# Refining a minibinder against D-ribose pyranase

The starting design is an 88-residue minibinder that rests its first and third helices against D-ribose pyranase from Actinomycetota. All structures here, and all gains, losses and ties, are computed rather than measured.

Target sequence: MLIGIDPVLTGSMLKALDDMGHSDGVLIVDANFPAHRTNVRVFEAPGVDIVRMTHAVASVLSLDEDHPPVLMESNLSPRPSVQDEIVAATGVVEHEMVDRWAYYDLAREAYCVIATGELRLWANVLLRKGLPFSQAS

Starting design: SMEGMSEEEKSEFYAEALMPAATLLNNAAYEVLLEMKGKNPPEKIKILEDALEVLEEILEELKENGIPTELIRVFIKEAEEAIEKLKQ

The predicted pose of the binder on its target:
């Protein structure tokens, strides 16, 4: 157990997050997302909900200011409330919504996927790694 | 009907009954994406039209059996919007 790091972040997750380069993405997904079909680097977190995992990752990963978090468009109005919770957990206000087809491409291109036990639908977020300390910007 | 269910009871119903359907539909949608890779717009439209045909058959089956259709209607709408974009 590491001081100041949420214990839901395993050593293998922390290694992957550290290994990510600038603008590489980590995709955090709900239980019904096709994680293993879309990516070869999948970390399972079946006992962790999307909000807690998103908050945990955002607490250790500097986020790219030019490429904000990306969520999947549901075409529902209002959008699923879990998506508002996810945005709050990222710590940033600006975010993008993309359709399912583009989202699957983003998942294939992500550095890794964290597959949570979140049962609510539409509960996915892509976070892109920024520069250390966001280049003082 | 979900009349008379608390939010907790609805959540448990969704987790037990609908999660497998959502997983299956998400997997199928990913397979459609893979089939479309490398295809030109008319070929992609054909693939999506074939998928839409299957989705509409499933929709009719669900209606006939009184099963909620909200989830499959989202997938139908997504396929229709994808076709519309490709025609532009």
């Amino acid at each position: 157990m590491l001081i100041g790091i949420d214990p839901v972040l395993t050593g293998s997750m922390l290694k992957a997050l550290d290994d990510m380069g600038h603008s590489d993405g980590v995709l955090i997904v709900d239980a019904n997302f096709p994680a293993h079909r879309t990516n070869v680097r999948v970390f399972e977190a079946p006992g962790v909900d999307i909000v807690r995992m998103t908050h945990a990752v955002a607490s250790v990963l500097s986020l790219d200011e030019d490429h904000p978090p990306v969520l999947m468009e549901s075409n529902l109005s209002p959008r699923p409330s879990v998506q508002d919770e996810i945005v709050a957990a990222t710590g940033v206000v600006e975010h993008e919504m993309v359709d399912r087809w583009a989202y699957y491409d983003l998942a294939r291109e992500a550095y890794c996927v964290i597959a949570t036990g979140e049962l609510r639908l539409w509960a996915n977020v892509l976070l892109r790694k920024g520069l250390p300390f966001s280049q003082a910007s | 009907s979900m009349e008379g269910m608390s939010e907790e009871e609805k959540s448990e119903f969704y987790a037990e009954a609908l999660m497998p359907a959502a997983t299956l539909l998400n997997n199928a949608a990913y397979e459609v994406l893979l089939e479309m890779k490398g295809k030109n717009p008319p070929e992609k439209i054909k693939i999506l039209e074939d998928a839409l045909e299957v989705l509409e058959e499933i929709l009719e089956e669900l209606k006939e059996n009184g099963i909620p259709t909200e989830l499959i209607r989202v997938f139908i709408k997504e396929a229709e919007e994808a076709i519309e974009k490709l025609k532009q």

Helix 1 runs from the target's N32 loop across the helical residues R37, W101 and Y104. Helix 3 meets the target's N75, R100, W101 and W122. Each step makes one replacement in the best design so far.

## Step 1: N26D

The predicted affinity of N26D, in helix 1, comes out behind the start. Asparagine hydrogen-bonds to the target's N32 and R100. Aspartate forms a salt bridge with that arginine, but gives up the N32 bonds and brings negative charge near the target's D30, apparently a poor trade.

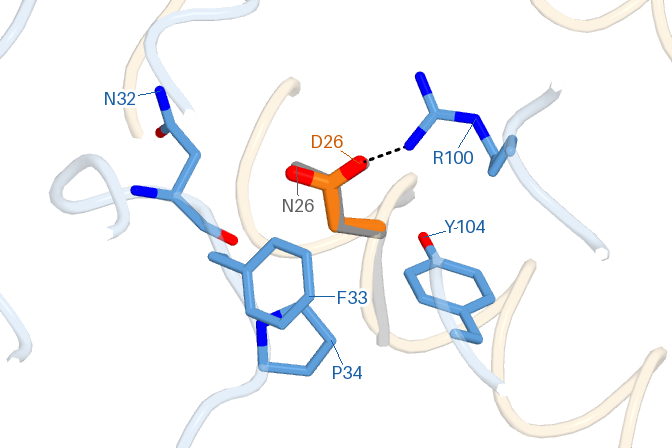
N26D, with the old side chain gray, the new one orange, and target residues including N32, R100 and Y104 blue. Each close-up shows one of several predicted models, with close polar atoms joined by dashes; only those that persist from model to model count as bonds in the text.

## Step 2: N26E

N26E neither helps nor hurts predicted binding, so the start is retained. Glutamate makes much the same trade as aspartate, but keeps contact with the target's P34 and adds a hydrogen bond to its Y104. The longer reach may offset the cost.

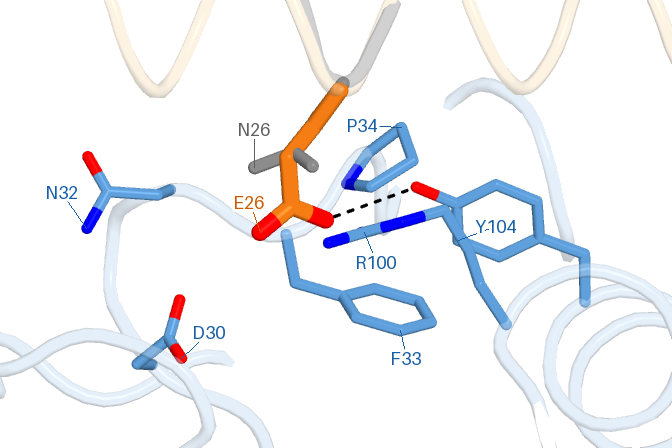
N26E beside the target's D30, N32, P34, R100 and Y104.

## Step 3: E78F

With E78F, in helix 3, the modelled interface is likely far worse than the start's. Glutamate lies against the target's R100 in a salt bridge that phenylalanine cannot form. That loss is a plausible cause, although the variant cannot be placed reliably.

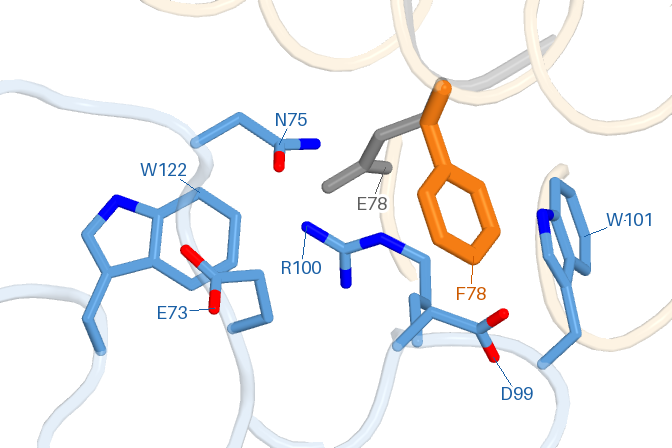
E78F laid onto the earlier design's pose, near the target's D99, R100 and W101.

## Step 4: N26L

The N26L variant falls far behind the start in predicted affinity. Its position on the target is uncertain, but leucine's side chain cannot reproduce the hydrogen bonds to the target's N32 and R100. The site seems to need a polar group.

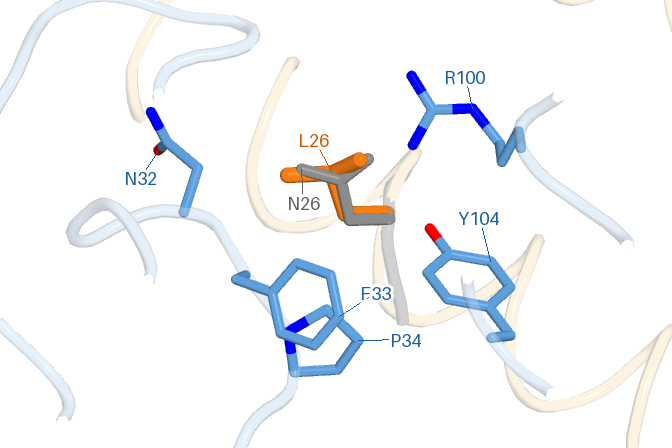
N26L with the target's N32, P34, R100 and Y104.

## Step 5: M19R

M19R, in helix 1, leaves computed binding about the same and is not kept. Methionine touches the target's A31, N32 and L119, whereas arginine touches only the last, suggesting that the other contacts contribute little.

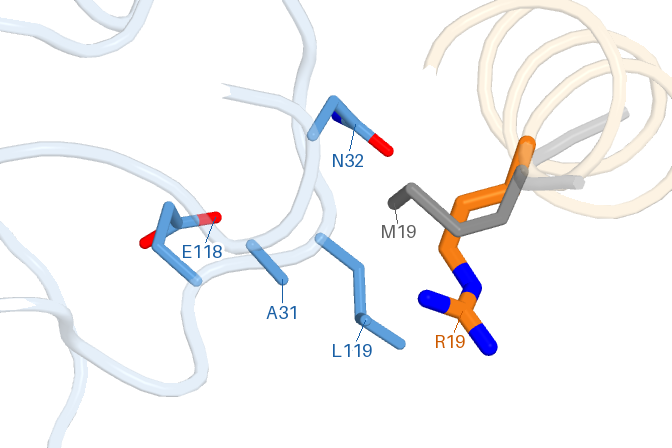
M19R near the target's A31, N32, E118 and L119.

## Step 6: L33F

For L33F, in helix 1, the modelled interface is likely far better, and this becomes the best design so far. Leucine rests on the target's Y104 alone, while phenylalanine also reaches its W101, D105 and R108. The broad ring probably fills this surface better, outweighing hydrogen bonds lost at binder N26.

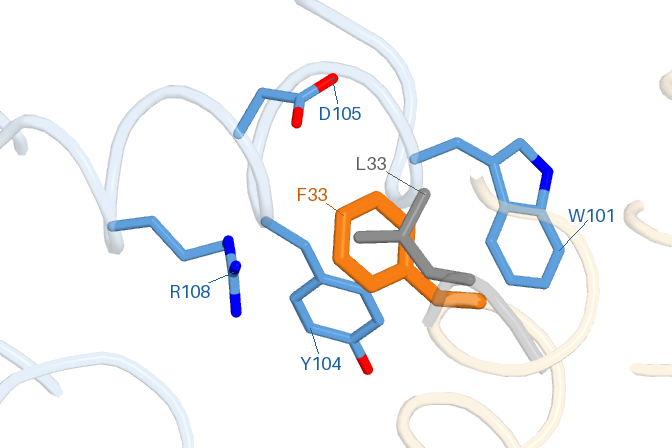
L33F against the target's W101, Y104, D105 and R108.

## Step 7: M36Y

The predicted affinity of M36Y comes out far behind the L33F design. Both side chains, at the end of helix 1, lie against the target's W101. Binder N27 and F75 lose some packing, but the contacts do not clearly explain so large a drop.

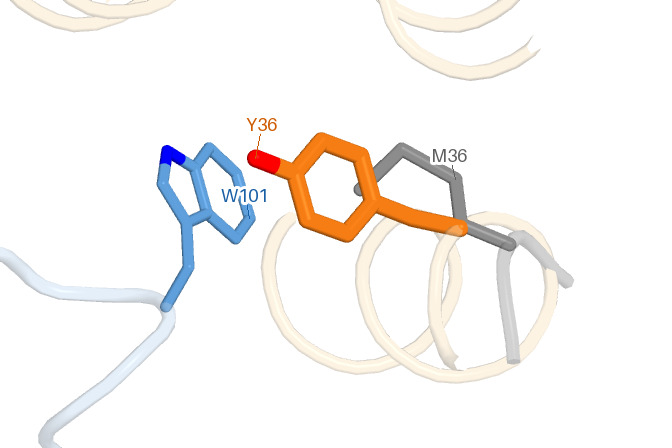
M36Y beside the target's W101.

## Step 8: Y30W

Y30W, in helix 1, is predicted to hurt binding. Tyrosine lies over the target's P34, R37, T38 and Y104, hydrogen-bonding to its R37 backbone and R108. Tryptophan keeps the packing without those bonds, and its larger ring may fit less comfortably.

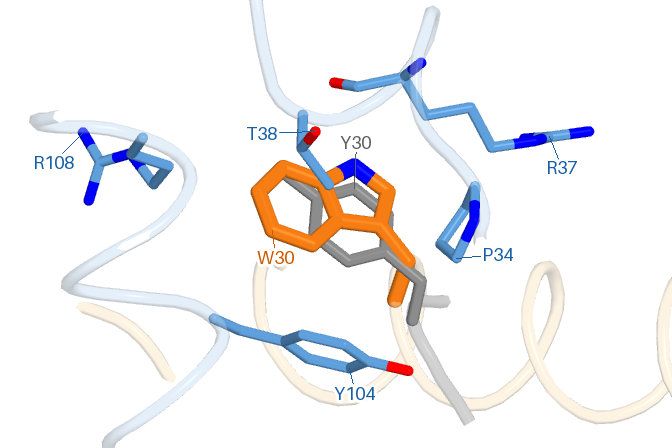
Y30W among the target's P34, R37, T38, Y104 and R108.

## Step 9: E81K

With E81K, in helix 3, the computed interface is likely better, and the replacement joins L33F. Lysine preserves glutamate's hydrogen bond to the target's N75 and also packs against it, while binder K77 gains a bond to that residue's backbone. A closer fit to this loop may explain the gain.

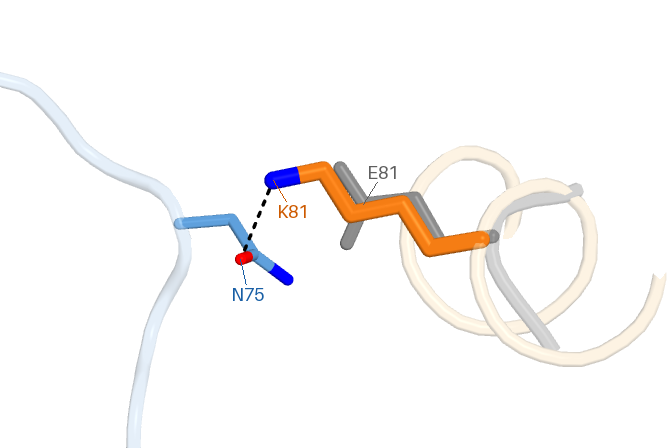
E81K next to the target's N75.

## Step 10: F33L

F33L trails the best design so far by a wide margin in predicted affinity, so phenylalanine stays. Leucine touches the target's W101 and Y104 but no longer its D105 and R108, supporting the inference that the ring's coverage matters.

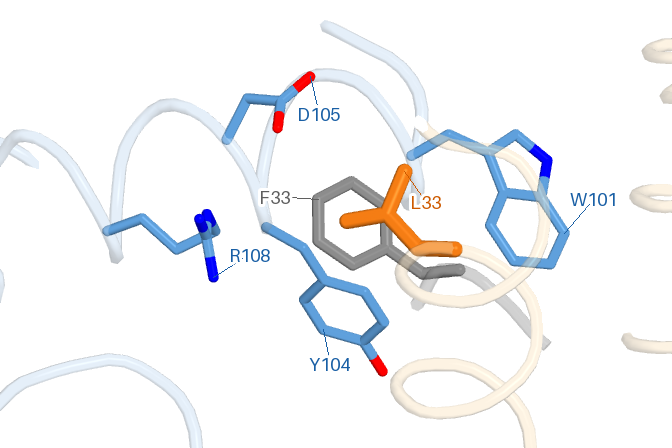
F33L with the target's W101, Y104, D105 and R108.

## Step 11: A82M

A82M, in helix 3, neither helps nor hurts modelled binding, and alanine remains. Either residue meets the target's W101, so the extra length appears tolerated but unneeded.

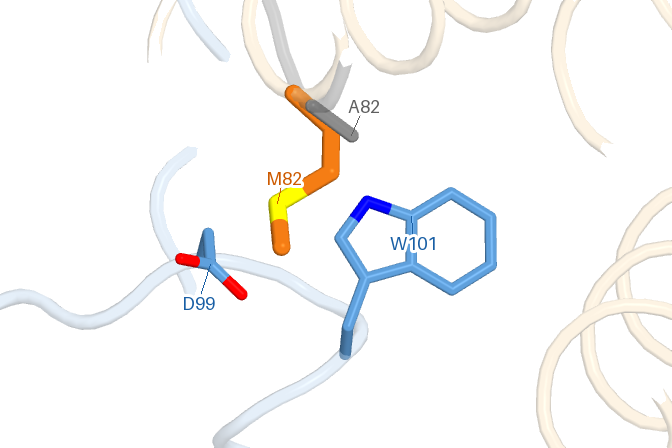
A82M near the target's D99 and W101.

## Step 12: Y30N

The predicted interface of Y30N is likely far worse than that of the best design so far. Asparagine finds hydrogen bonds to the target's N32 backbone, R100 and Y104, but loses tyrosine's packing against its R37, T38 and Y104. New polar contacts apparently cannot replace the ring.

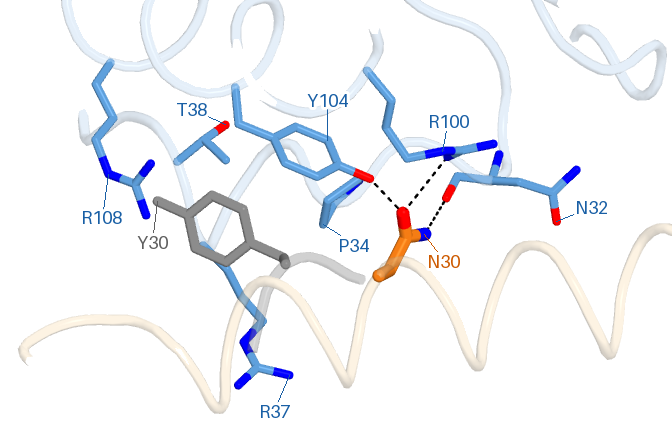
Y30N among the target's N32, R37, T38, R100 and Y104.

## Step 13: F75V

In computed affinity, F75V comes out behind. Phenylalanine extends from helix 3 to the target's R100, whereas valine makes no lasting contact with the target, probably because it is too short.

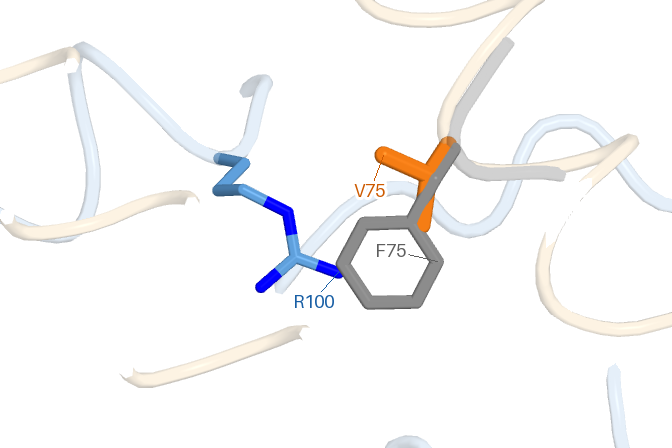
F75V facing the target's R100.

## Step 14: M19N

M19N helps predicted binding and is carried forward with L33F and E81K. By this stage methionine only grazes the target's N32 and L119. Asparagine hydrogen-bonds to the former and to the backbone of the latter, against which it also packs. A short amide seems to suit these loops better than methionine or arginine.

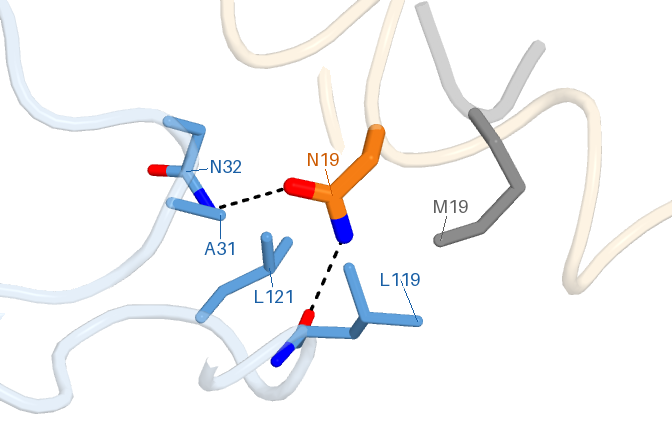
M19N beside the target's A31, N32, L119 and L121.

## Step 15: A29L

For A29L, in helix 1, the modelled interface is likely worse. Alanine touches the target's R100, and leucine adds its W101, but binder T23 and N26 each lose an interaction with the target's N32. The added bulk may disturb how the helix sits.

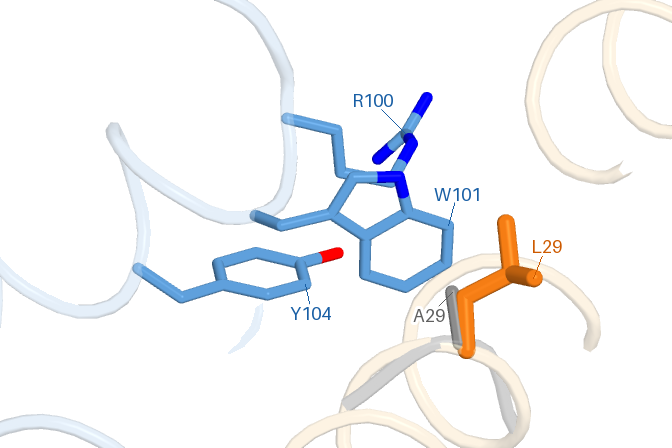
A29L against the target's R100, W101 and Y104.

## Step 16: L34D

The predicted affinity of L34D, in helix 1, comes out far behind. Leucine only brushes the target's R108, and the variant has no dependable placement, so contacts leave the result unexplained. Aspartate is a poor helix former and may destabilize the binder itself.

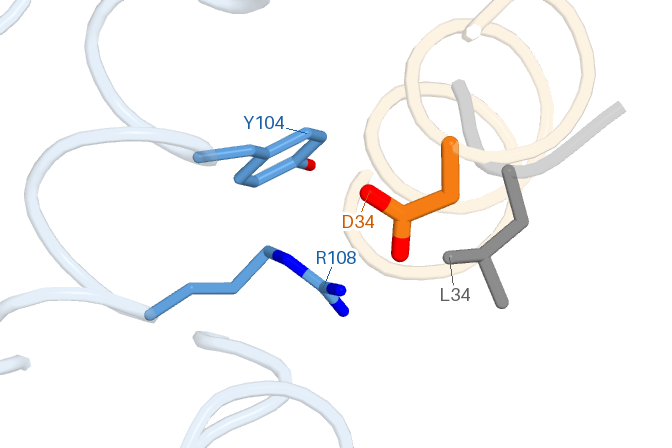
L34D laid onto the earlier design's pose, near the target's Y104 and R108.

## Step 17: Y30F

Y30F leaves predicted binding about even, and tyrosine is retained. Phenylalanine lacks the hydroxyl's hydrogen bonds yet lies against the target's R37, T38, Y104 and R108. Together with the tryptophan and asparagine results, this suggests that a ring of the right size matters more than those bonds.

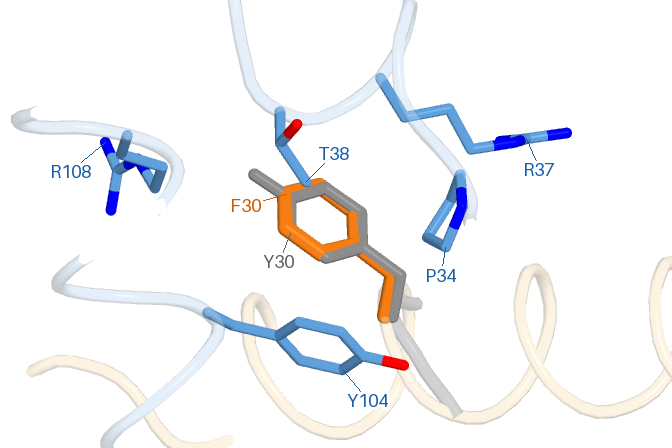
Y30F with the target's P34, R37, T38, Y104 and R108.

## The final design

The best design overall carries M19N, L33F and E81K. It is predicted to bind far better than the start, and its interface is modelled with confidence.

Final sequence: SMEGMSEEEKSEFYAEALNPAATLLNNAAYEVFLEMKGKNPPEKIKILEDALEVLEEILEELKENGIPTELIRVFIKEAEKAIEKLKQ

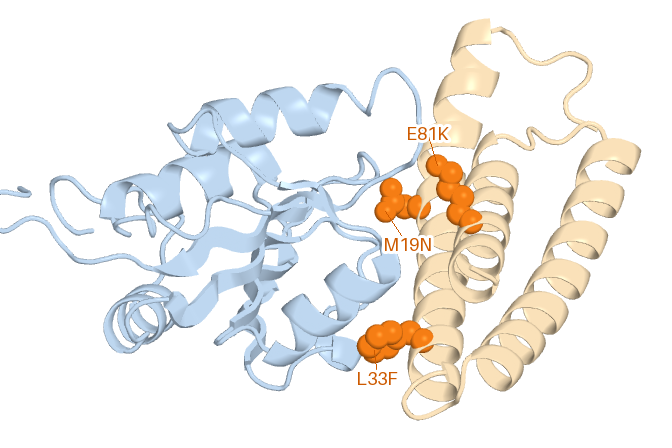
The whole final complex, with the target pale blue, the binder pale orange and the side chains that differ from the start as orange spheres.

## What this target wants from a binder

The predictions favor two aromatic side chains on binder helix 1: phenylalanine at 33, covering the target's W101, Y104, D105 and R108, and tyrosine or phenylalanine at 30, lying over its R37, T38 and Y104.

At the target's loops, they favor polar partners. Asparagine at binder positions 19 and 26 engages the target's N32, with glutamate about equal at 26, and lysine at 81 meets the target's N75. Binder E78 and F75 are best kept against the target's R100, apparently supplying opposite charge and a flat packing surface.

The predictions disfavor extra bulk in the binder's A29L, Y30W and M36Y variants, the loss of a ring at 30, 33 or 75, a hydrophobic replacement at 26 or 78, and aspartate at 26 or 34.